Student: The target is the protein component of bacterial ribonuclease P: MVPVNRGAFCFPRAARLGKNRNYRYVYRKGKSFPSRSVVLIYLRAKELKIGFSVSGKVGNAVVRNRVRRWLREDVRLLRPNLKPGKYIFVARSSAAEIEHGALTREIRRTLERAELLKEDQ

The starting nanobody is: QVQLVESGGGMVQPGGSLRLSCAASGFTFSNYFMSWVRRAPGKGPEWVSSIFFDGSMALYADSVKGRFTISRDNAKNTLYLQMNSLKPEDTALYYCAKSLGLEGLNFSDWGQGTQVTVSS

Structure prediction before any mutation:
Amino acid sequence: MVPVNRGAFCFPRAARLGKNRNYRYVYRKGKSFPSRSVVLIYLRAKELKIGFSVSGKVGNAVVRNRVRRWLREDVRLLRPNLKPGKYIFVARSSAAEIEHGALTREIRRTLERAELLKEDQ
Amino acid sequence: QVQLVESGGGMVQPGGSLRLSCAASGFTFSNYFMSWVRRAPGKGPEWVSSIFFDGSMALYADSVKGRFTISRDNAKNTLYLQMNSLKPEDTALYYCAKSLGLEGLNFSDWGQGTQVTVSS
């Protein structure tokens, strides 16, 4: 039972990082993998938990909500292929100026560079 | 080629203040977390402070919390460390580092260091 409405769709509750203290811990202990428009922070863990961060420096509320939605959509589609661990996808100010397809390619390349996509044995 | 050049060190009495600077070049400064790390005489490196790539969040080692303030100016490609209420235990060579994470000693590059000496 997941509420779905326009512009508010997000991950299942169990896959979210949730609380602010969980974000702080991942920021503190995780490793960063920067790209042009997104920084990935990753911390190895048994569970898969995913969070998104889009600060006021990215733009106004409309721009921030759009970028957040794009991040969530792209990562949702990749989620079955992600290795376990805690992920934060942090939007940079340049994310306001790119198209969704470019952001999608950046996220995939960043995950590949970080070696965080599963490969069958 | 990544370059990190620290400055602003010197000798001060206990309770004094210093402001360290780090000029960065050879990489997109605003892409990276930045850290200060220090090495006291006869000791290994100790993480001091880190700052988020956009300056929105900073972390401090417990030993310096409340006394030191990290900041950055992304327009000038410069990292700063304001050090107040200095103690003899703060005597060390201070390094600016291009960080792969916010806490600890996970760096891709660091500079030559600037000496801070706190003695009565």
């Amino acid at each position: 039972m997941v509420p779905v409405n326009r512009g508010a769709f997000c991950f299942p509750r169990a896959a979210r990082l949730g609380k602010n203290r969980n974000y702080r811990y991942v920021y503190r202990k995780g490793k960063s993998f920067p790209s042009r428009s997104v920084v990935l922070i990753y911390l190895r863990a048994k569970e898969l938990k995913i969070g998104f961060s889009v600060s006021g420096k990215v733009g106004n509320a409309v721009v921030r909500n759009r970028v957040r939605r794009w991040l969530r959509e792209d990562v949702r589609l990749l989620r079955p292929n992600l290795k376990p661990g805690k992920y934060i996808f942090v939007a940079r100010s340049s994310a306001a100026e790119i198209e969704h397809g470019a952001l999608t390619r950046e996220i995939r390349r960043t995950l590949e560079r970080a070696e965080l996509l599963k490969e069958d044995q | 080629q990544v370059q990190l050049v620290e400055s602003g060190g010197g000798m001060v009495q206990p309770g004094g203040s210093l402001r360290l600077s780090c000029a960065a070049s050879g990489f997109t400064f605003s892409n990276y977390f930045m850290s200060w790390v220090r090495r006291a005489p006869g000791k290994g490196p100790e993480w001091v402070s880190s700052i988020f790539f956009d300056g929105s969040m900073a972390l401090y080692a417990d030993s310096v919390k409340g006394r030191f303030t990290i900041s950055r100016d992304n327009a000038k490609n410069t990292l700063y460390l304001q050090m107040n209420s200095l103690k003899p235990e703060d005597t060390a060579l201070y390094y600016c580092a291009k960080s792969l994470g916010l806490e600890g000693l996970n760096f891709s590059d660091w500079g030559q260091g600037t000496q801070v000496t706190v003695s009565s």

How does it sit on the target?

Tutor: With each chain numbered sequentially, CDR1 residues Ser30 and Asn31 hydrogen-bond to target Arg92. Binder Tyr32 rests on target Pro34, and binder Phe33 on target Ser32 and Ile41. In CDR2, Phe52, Phe53, Met57 and Leu59 together cover the target's Val39, Val90, Arg92 and helical Tyr27 and Arg28. In CDR3, Leu100 pairs backbones with target Ser32, Leu102 touches target Tyr27, and Glu103 forms salt bridges with target Arg28 and Lys29. These structures and all effects on binding are computed estimates, untested by experiment.

Student: What do Ser30Asp, Phe52Met and Asn106Gln do together?

Tutor: They are expected to help greatly, so this mutant becomes the template for further mutations. Asp30 keeps the backbone hydrogen bond to target Arg92, Met52 stays on target Tyr27 but leaves Val90, and position 106 still only grazes target Lys31. Binder Asn31 gains contacts with target Ser35 and Val39, while binder Asp54 and Glu103 lose backbone hydrogen bonds. Flexible methionine may let CDR1 settle closer, but no single mutation can be credited.

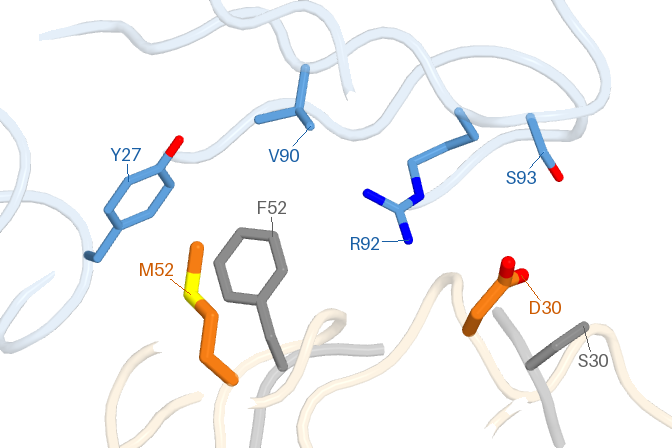
Ser30Asp and Phe52Met near target Tyr27, Val90 and Arg92, with old side chains gray, new ones orange and target residues blue. These views use one predicted model apiece and draw its polar contacts as dashes; the text counts only contacts that most of the models share.

Student: What about Asn31Ile, Phe33Tyr and Leu59Tyr?

Tutor: This set is expected to hurt badly, and no reliable binding pose emerges. Isoleucine lacks the amide with which Asn31 can bond to the target's Ser35 backbone. The tyrosines may also crowd target Ile41 and Arg28, where Phe33 and Leu59 sit.

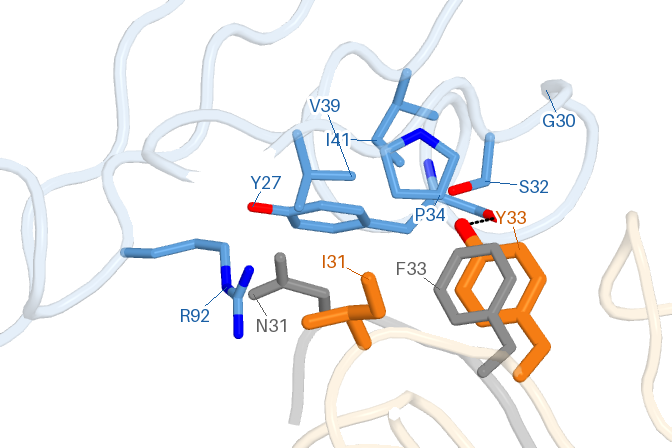
Asn31Ile and Phe33Tyr beside target Ser32, Val39 and Ile41.

Student: And Asp30Gln, Met57Trp and Leu59Glu?

Tutor: They are expected to hurt severely, leaving the nanobody's placement uncertain. In the template, Met57 lies against target Arg24 and Tyr27, and Leu59 against target Arg28. Tryptophan may be too bulky, and glutamate, though opposite in charge to arginine, gives up leucine's nonpolar surface.

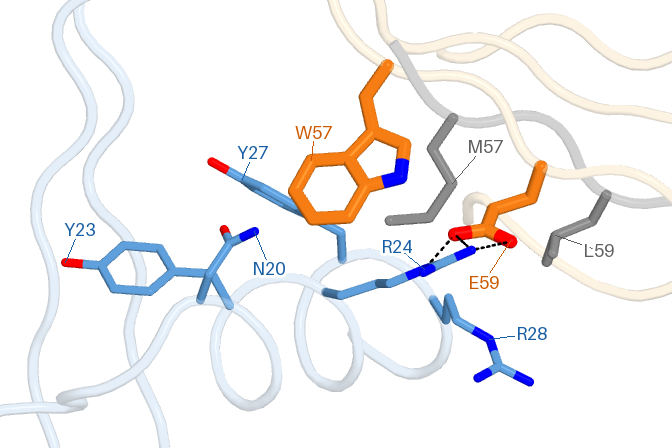
Met57Trp and Leu59Glu near target Arg24, Tyr27 and Arg28.

Student: How does Leu59Gln with Gly101Asp fare?

Tutor: The pair is expected to hurt a great deal. There is no trustworthy pose to inspect, but polar glutamine may cover target Arg28 less well, and aspartate adds bulk and charge where glycine skims target Gly30.

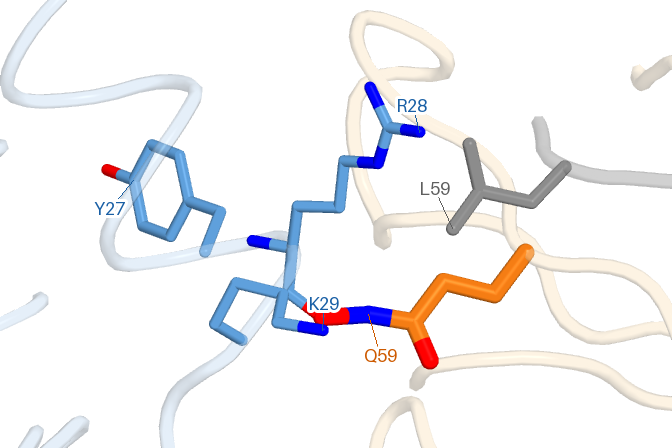
Leu59Gln beside target Tyr27, Arg28 and Lys29.

Student: What about Gly101Thr alone?

Tutor: It is expected to hurt. Threonine adds packing against target Gly30 and Lys31, yet binder Asn31 loses target Ser35 and Val39, and binder Phe53 loses target Arg92. Filling space under CDR3 seems to shift the other loops away from more useful contacts.

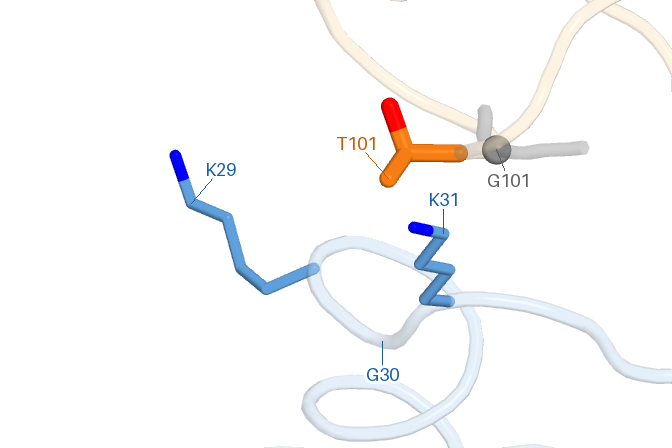
Gly101Thr near target Lys29, Gly30 and Lys31.

Student: And Asp30Glu?

Tutor: That is expected to help, and it joins the template. Glu30 retains the backbone bond to target Arg92 and adds a hydrogen bond to target Ser93, although binder Leu100 loses a bond to target Ser32. The charge is unchanged, so the extra reach probably matters.

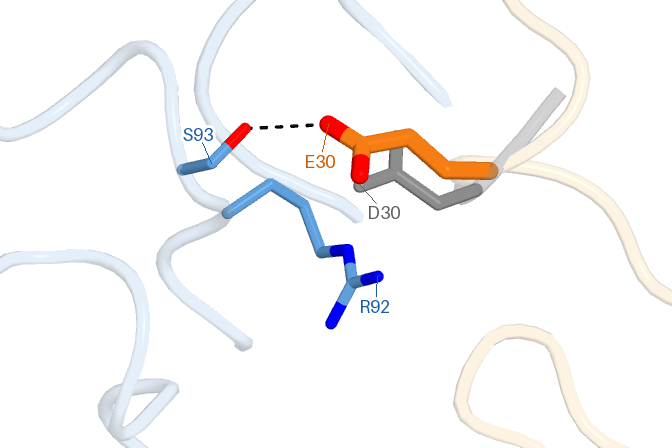
Asp30Glu beside target Arg92 and Ser93.

Student: What does Leu102Tyr do?

Tutor: Even alone, it is expected to hurt sharply. Leucine rests against target Arg28 in the template, whereas the mutant cannot be placed with confidence. A long, rigid ring may not fit beside the helix.

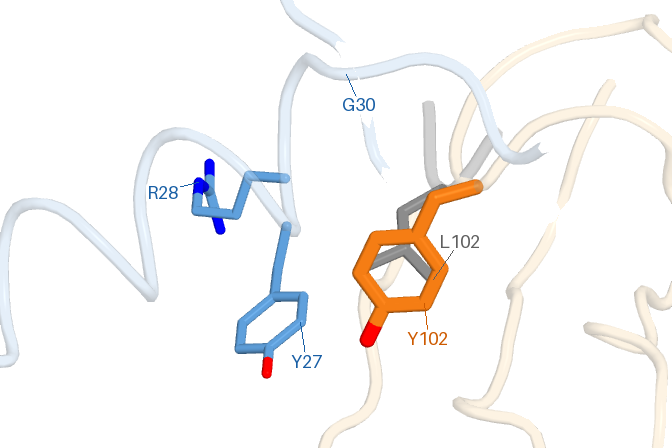
Leu102Tyr near target Tyr27, Arg28 and Gly30.

Student: How about Asn31Asp with Glu103Tyr?

Tutor: Together they are expected to hurt greatly, with no dependable pose. The template's Asn31 bonds to target Arg92 and the backbone of Ser35 and Arg36. Aspartate has a similar shape but cannot donate side-chain hydrogen bonds, while tyrosine removes Glu103's salt bridge to target Lys29. Either loss could be responsible.

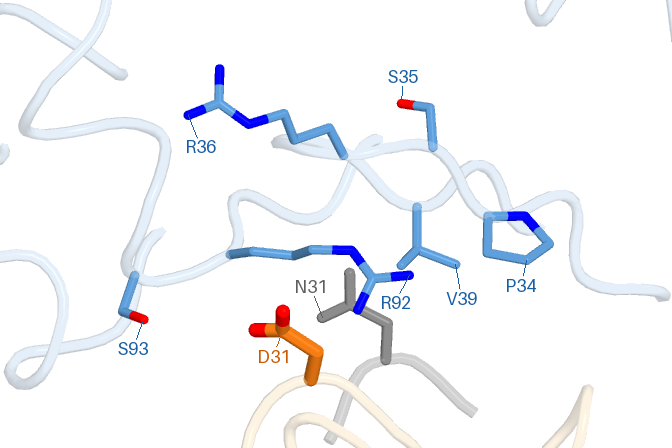
Asn31Asp among target Ser35, Arg36, Val39 and Arg92.

Student: And Asn31Tyr, Met57Val and Leu100Gln?

Tutor: These are expected to hurt badly, and the binding mode is unresolved. Tyrosine may be too large for Asn31's niche. Valine shortens the side chain lying on target Arg24 and Tyr27, and glutamine puts a polar group where leucine meets target Lys31.

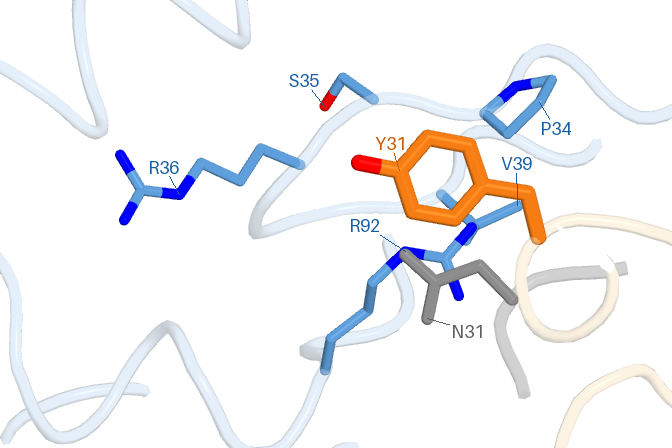
Asn31Tyr near target Ser35, Arg36 and Arg92.

Student: What happens with Phe33Met?

Tutor: This single mutation is expected to hurt severely. Methionine still touches target Ser32 but loses Ile41. Binder Glu30 and Asn31 also lose hydrogen bonds to target Ser93, Ser35 and Arg36, and backbone bonds regained elsewhere do not compensate. The ring plausibly braces CDR1 against the target's strands.

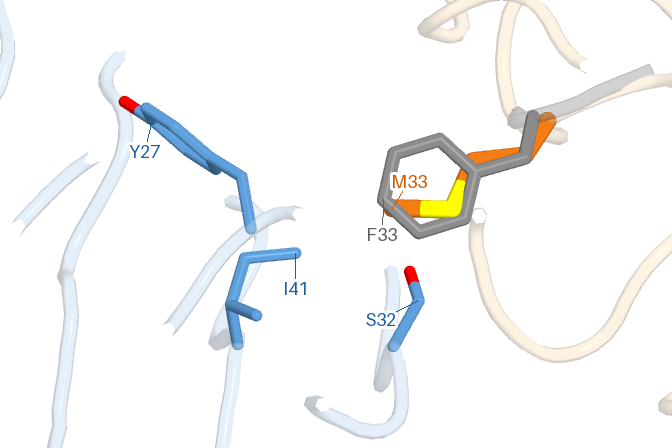
Phe33Met beside target Tyr27, Ser32 and Ile41.

Student: What about Tyr32Trp with Leu100Val?

Tutor: The pair is expected to help, and both enter the template. Trp32 lies on target Pro34 as tyrosine does, and Val100 keeps the contact with target Lys31 and the backbone pairing with target Ser32. Binder Leu102 loosens from target Arg28. A broader ring may suit proline, and valine favors extended backbones, but the contacts themselves do not explain the gain.

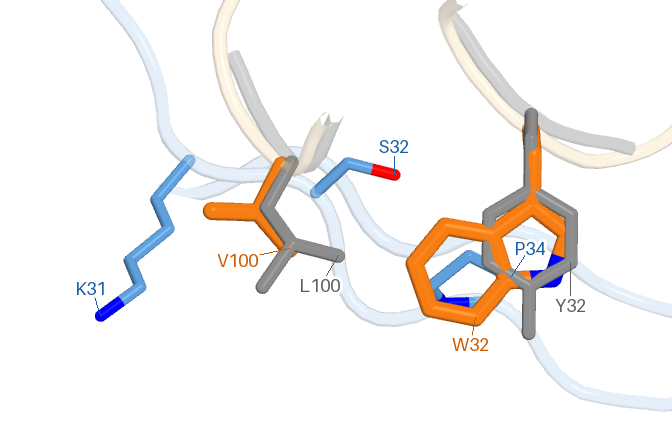
Leu100Val and Tyr32Trp near target Lys31, Ser32 and Pro34.

Student: How do Asn31Ser, Val100Ile and Glu103Asp fare?

Tutor: Conservative as they look, they are expected to hurt greatly and yield no convincing pose. Serine may fall short of the target's Ser35 and Arg36 backbone, and aspartate short of its Arg28 and Lys29. Isoleucine also adds bulk by target Lys31.

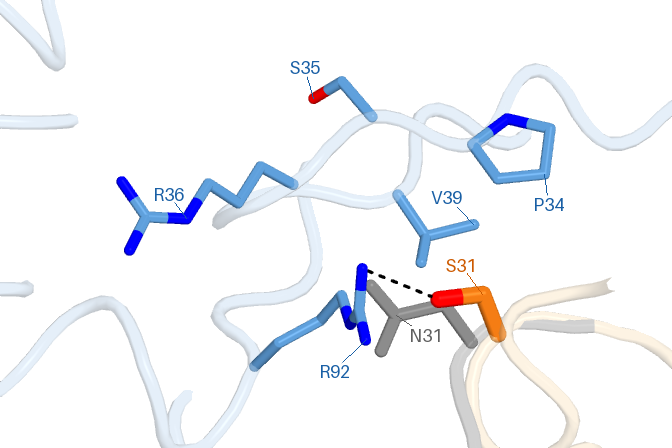
Asn31Ser beside target Ser35, Arg36 and Arg92.

Student: And Phe33Asn with Glu103Trp?

Tutor: That combination is expected to hurt heavily. Its placement is uncertain, but it removes both the ring on target Ile41 and the charge paired with target Arg28 and Lys29, probably weakening two anchors at once.

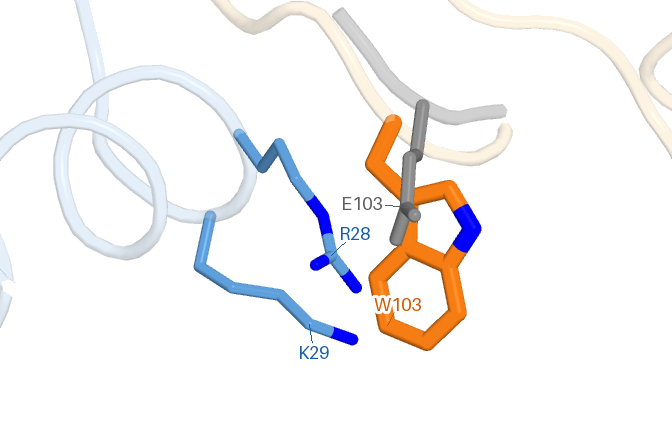
Glu103Trp near target Arg28 and Lys29.

Student: What about Asp54Trp, Leu102Trp and Glu103Trp?

Tutor: They are expected to hurt badly, with no credible pose. Asp54 only brushes target Arg92, and Leu102 target Tyr27 and Arg28, but light contact need not mean room for tryptophan. Glu103's salt bridges are forfeited too.

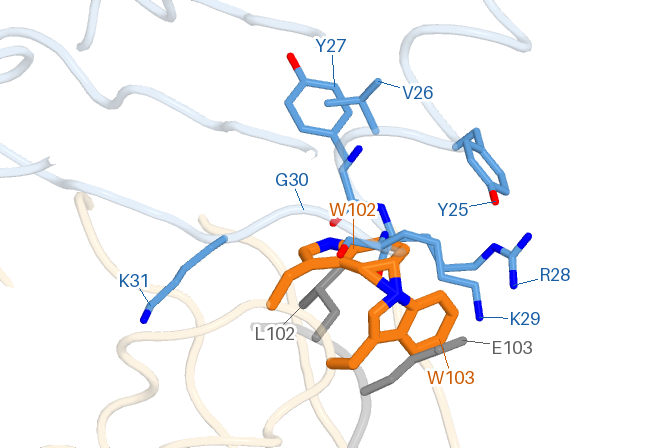
Glu103Trp and Leu102Trp laid onto the template's pose, near target Tyr27, Arg28 and Lys29.

Student: What does Leu102Thr do?

Tutor: It is expected to hurt sharply, and the complex cannot be modeled reliably. Leucine's slight contact with target Tyr27 and Arg28 does not explain this. Since both larger tyrosine and smaller threonine fare poorly, leucine's shape and nonpolar character may support the conformation of CDR3.

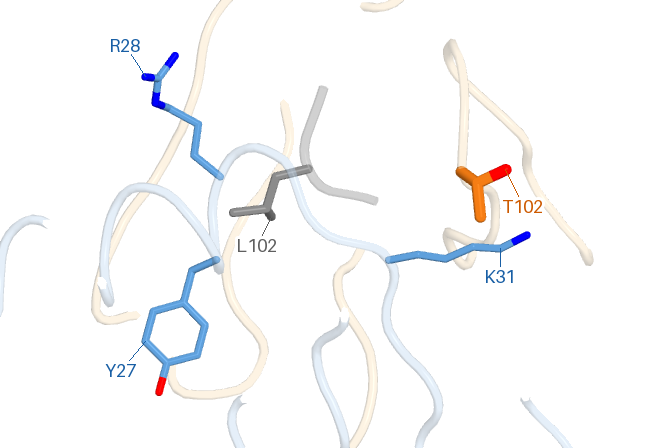
Leu102Thr laid onto the template's pose, beside target Tyr27, Arg28 and Lys31.

Student: And Glu30Met, Val100Glu and Glu103Asp?

Tutor: These are expected to hurt a great deal, leaving no clear pose. Methionine lacks the carboxylate that likely reaches target Ser93, glutamate replaces compact packing on target Lys31, and aspartate shortens the reach toward target Arg28 and Lys29. Their effects cannot be separated.

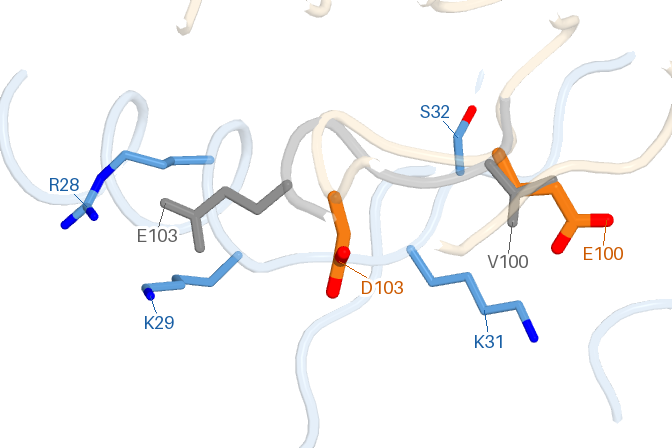
Glu103Asp and Val100Glu laid onto the template's pose, near target Arg28, Lys29, Lys31 and Ser32.

Student: Which design comes out best overall?

Tutor: The one carrying Ser30Glu, Tyr32Trp, Phe52Met, Leu100Val and Asn106Gln, which is predicted to bind far better than the start: QVQLVESGGGMVQPGGSLRLSCAASGFTFENWFMSWVRRAPGKGPEWVSSIMFDGSMALYADSVKGRFTISRDNAKNTLYLQMNSLKPEDTALYYCAKSVGLEGLQFSDWGQGTQVTVSS

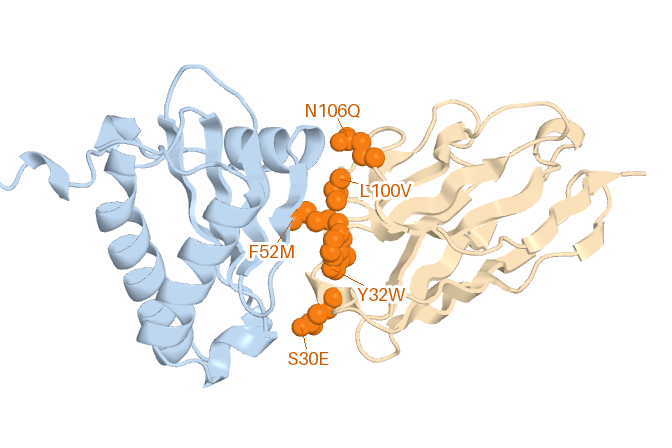
The final complex, with the target pale blue, the binder pale orange and side chains that differ from the start as orange spheres.

Student: So what does this target want from a binder?

Tutor: In CDR1, the predictions favor Glu30 reaching target Ser93, an aromatic residue at 32 on target Pro34, and Phe33 on target Ile41. Binder Asn31 bonds to the target's Ser35, Arg36 and Arg92. In CDR2, they favor nonpolar cover, with Met52, Met57 and Leu59 along the target's helix, and Phe53, never varied, over its Val39 and Val90. In CDR3, they favor a compact nonpolar residue at 100 pairing backbones with target Ser32, leucine at 102, and Glu103 bridging to target Arg28 and Lys29.

The clearest things to avoid in the binder are methionine at 33, threonine in place of Gly101, and tyrosine or threonine at 102. Replacing Asn31, Met57, Leu59 or Glu103 also looks unfavorable, though that evidence comes only from combined mutations.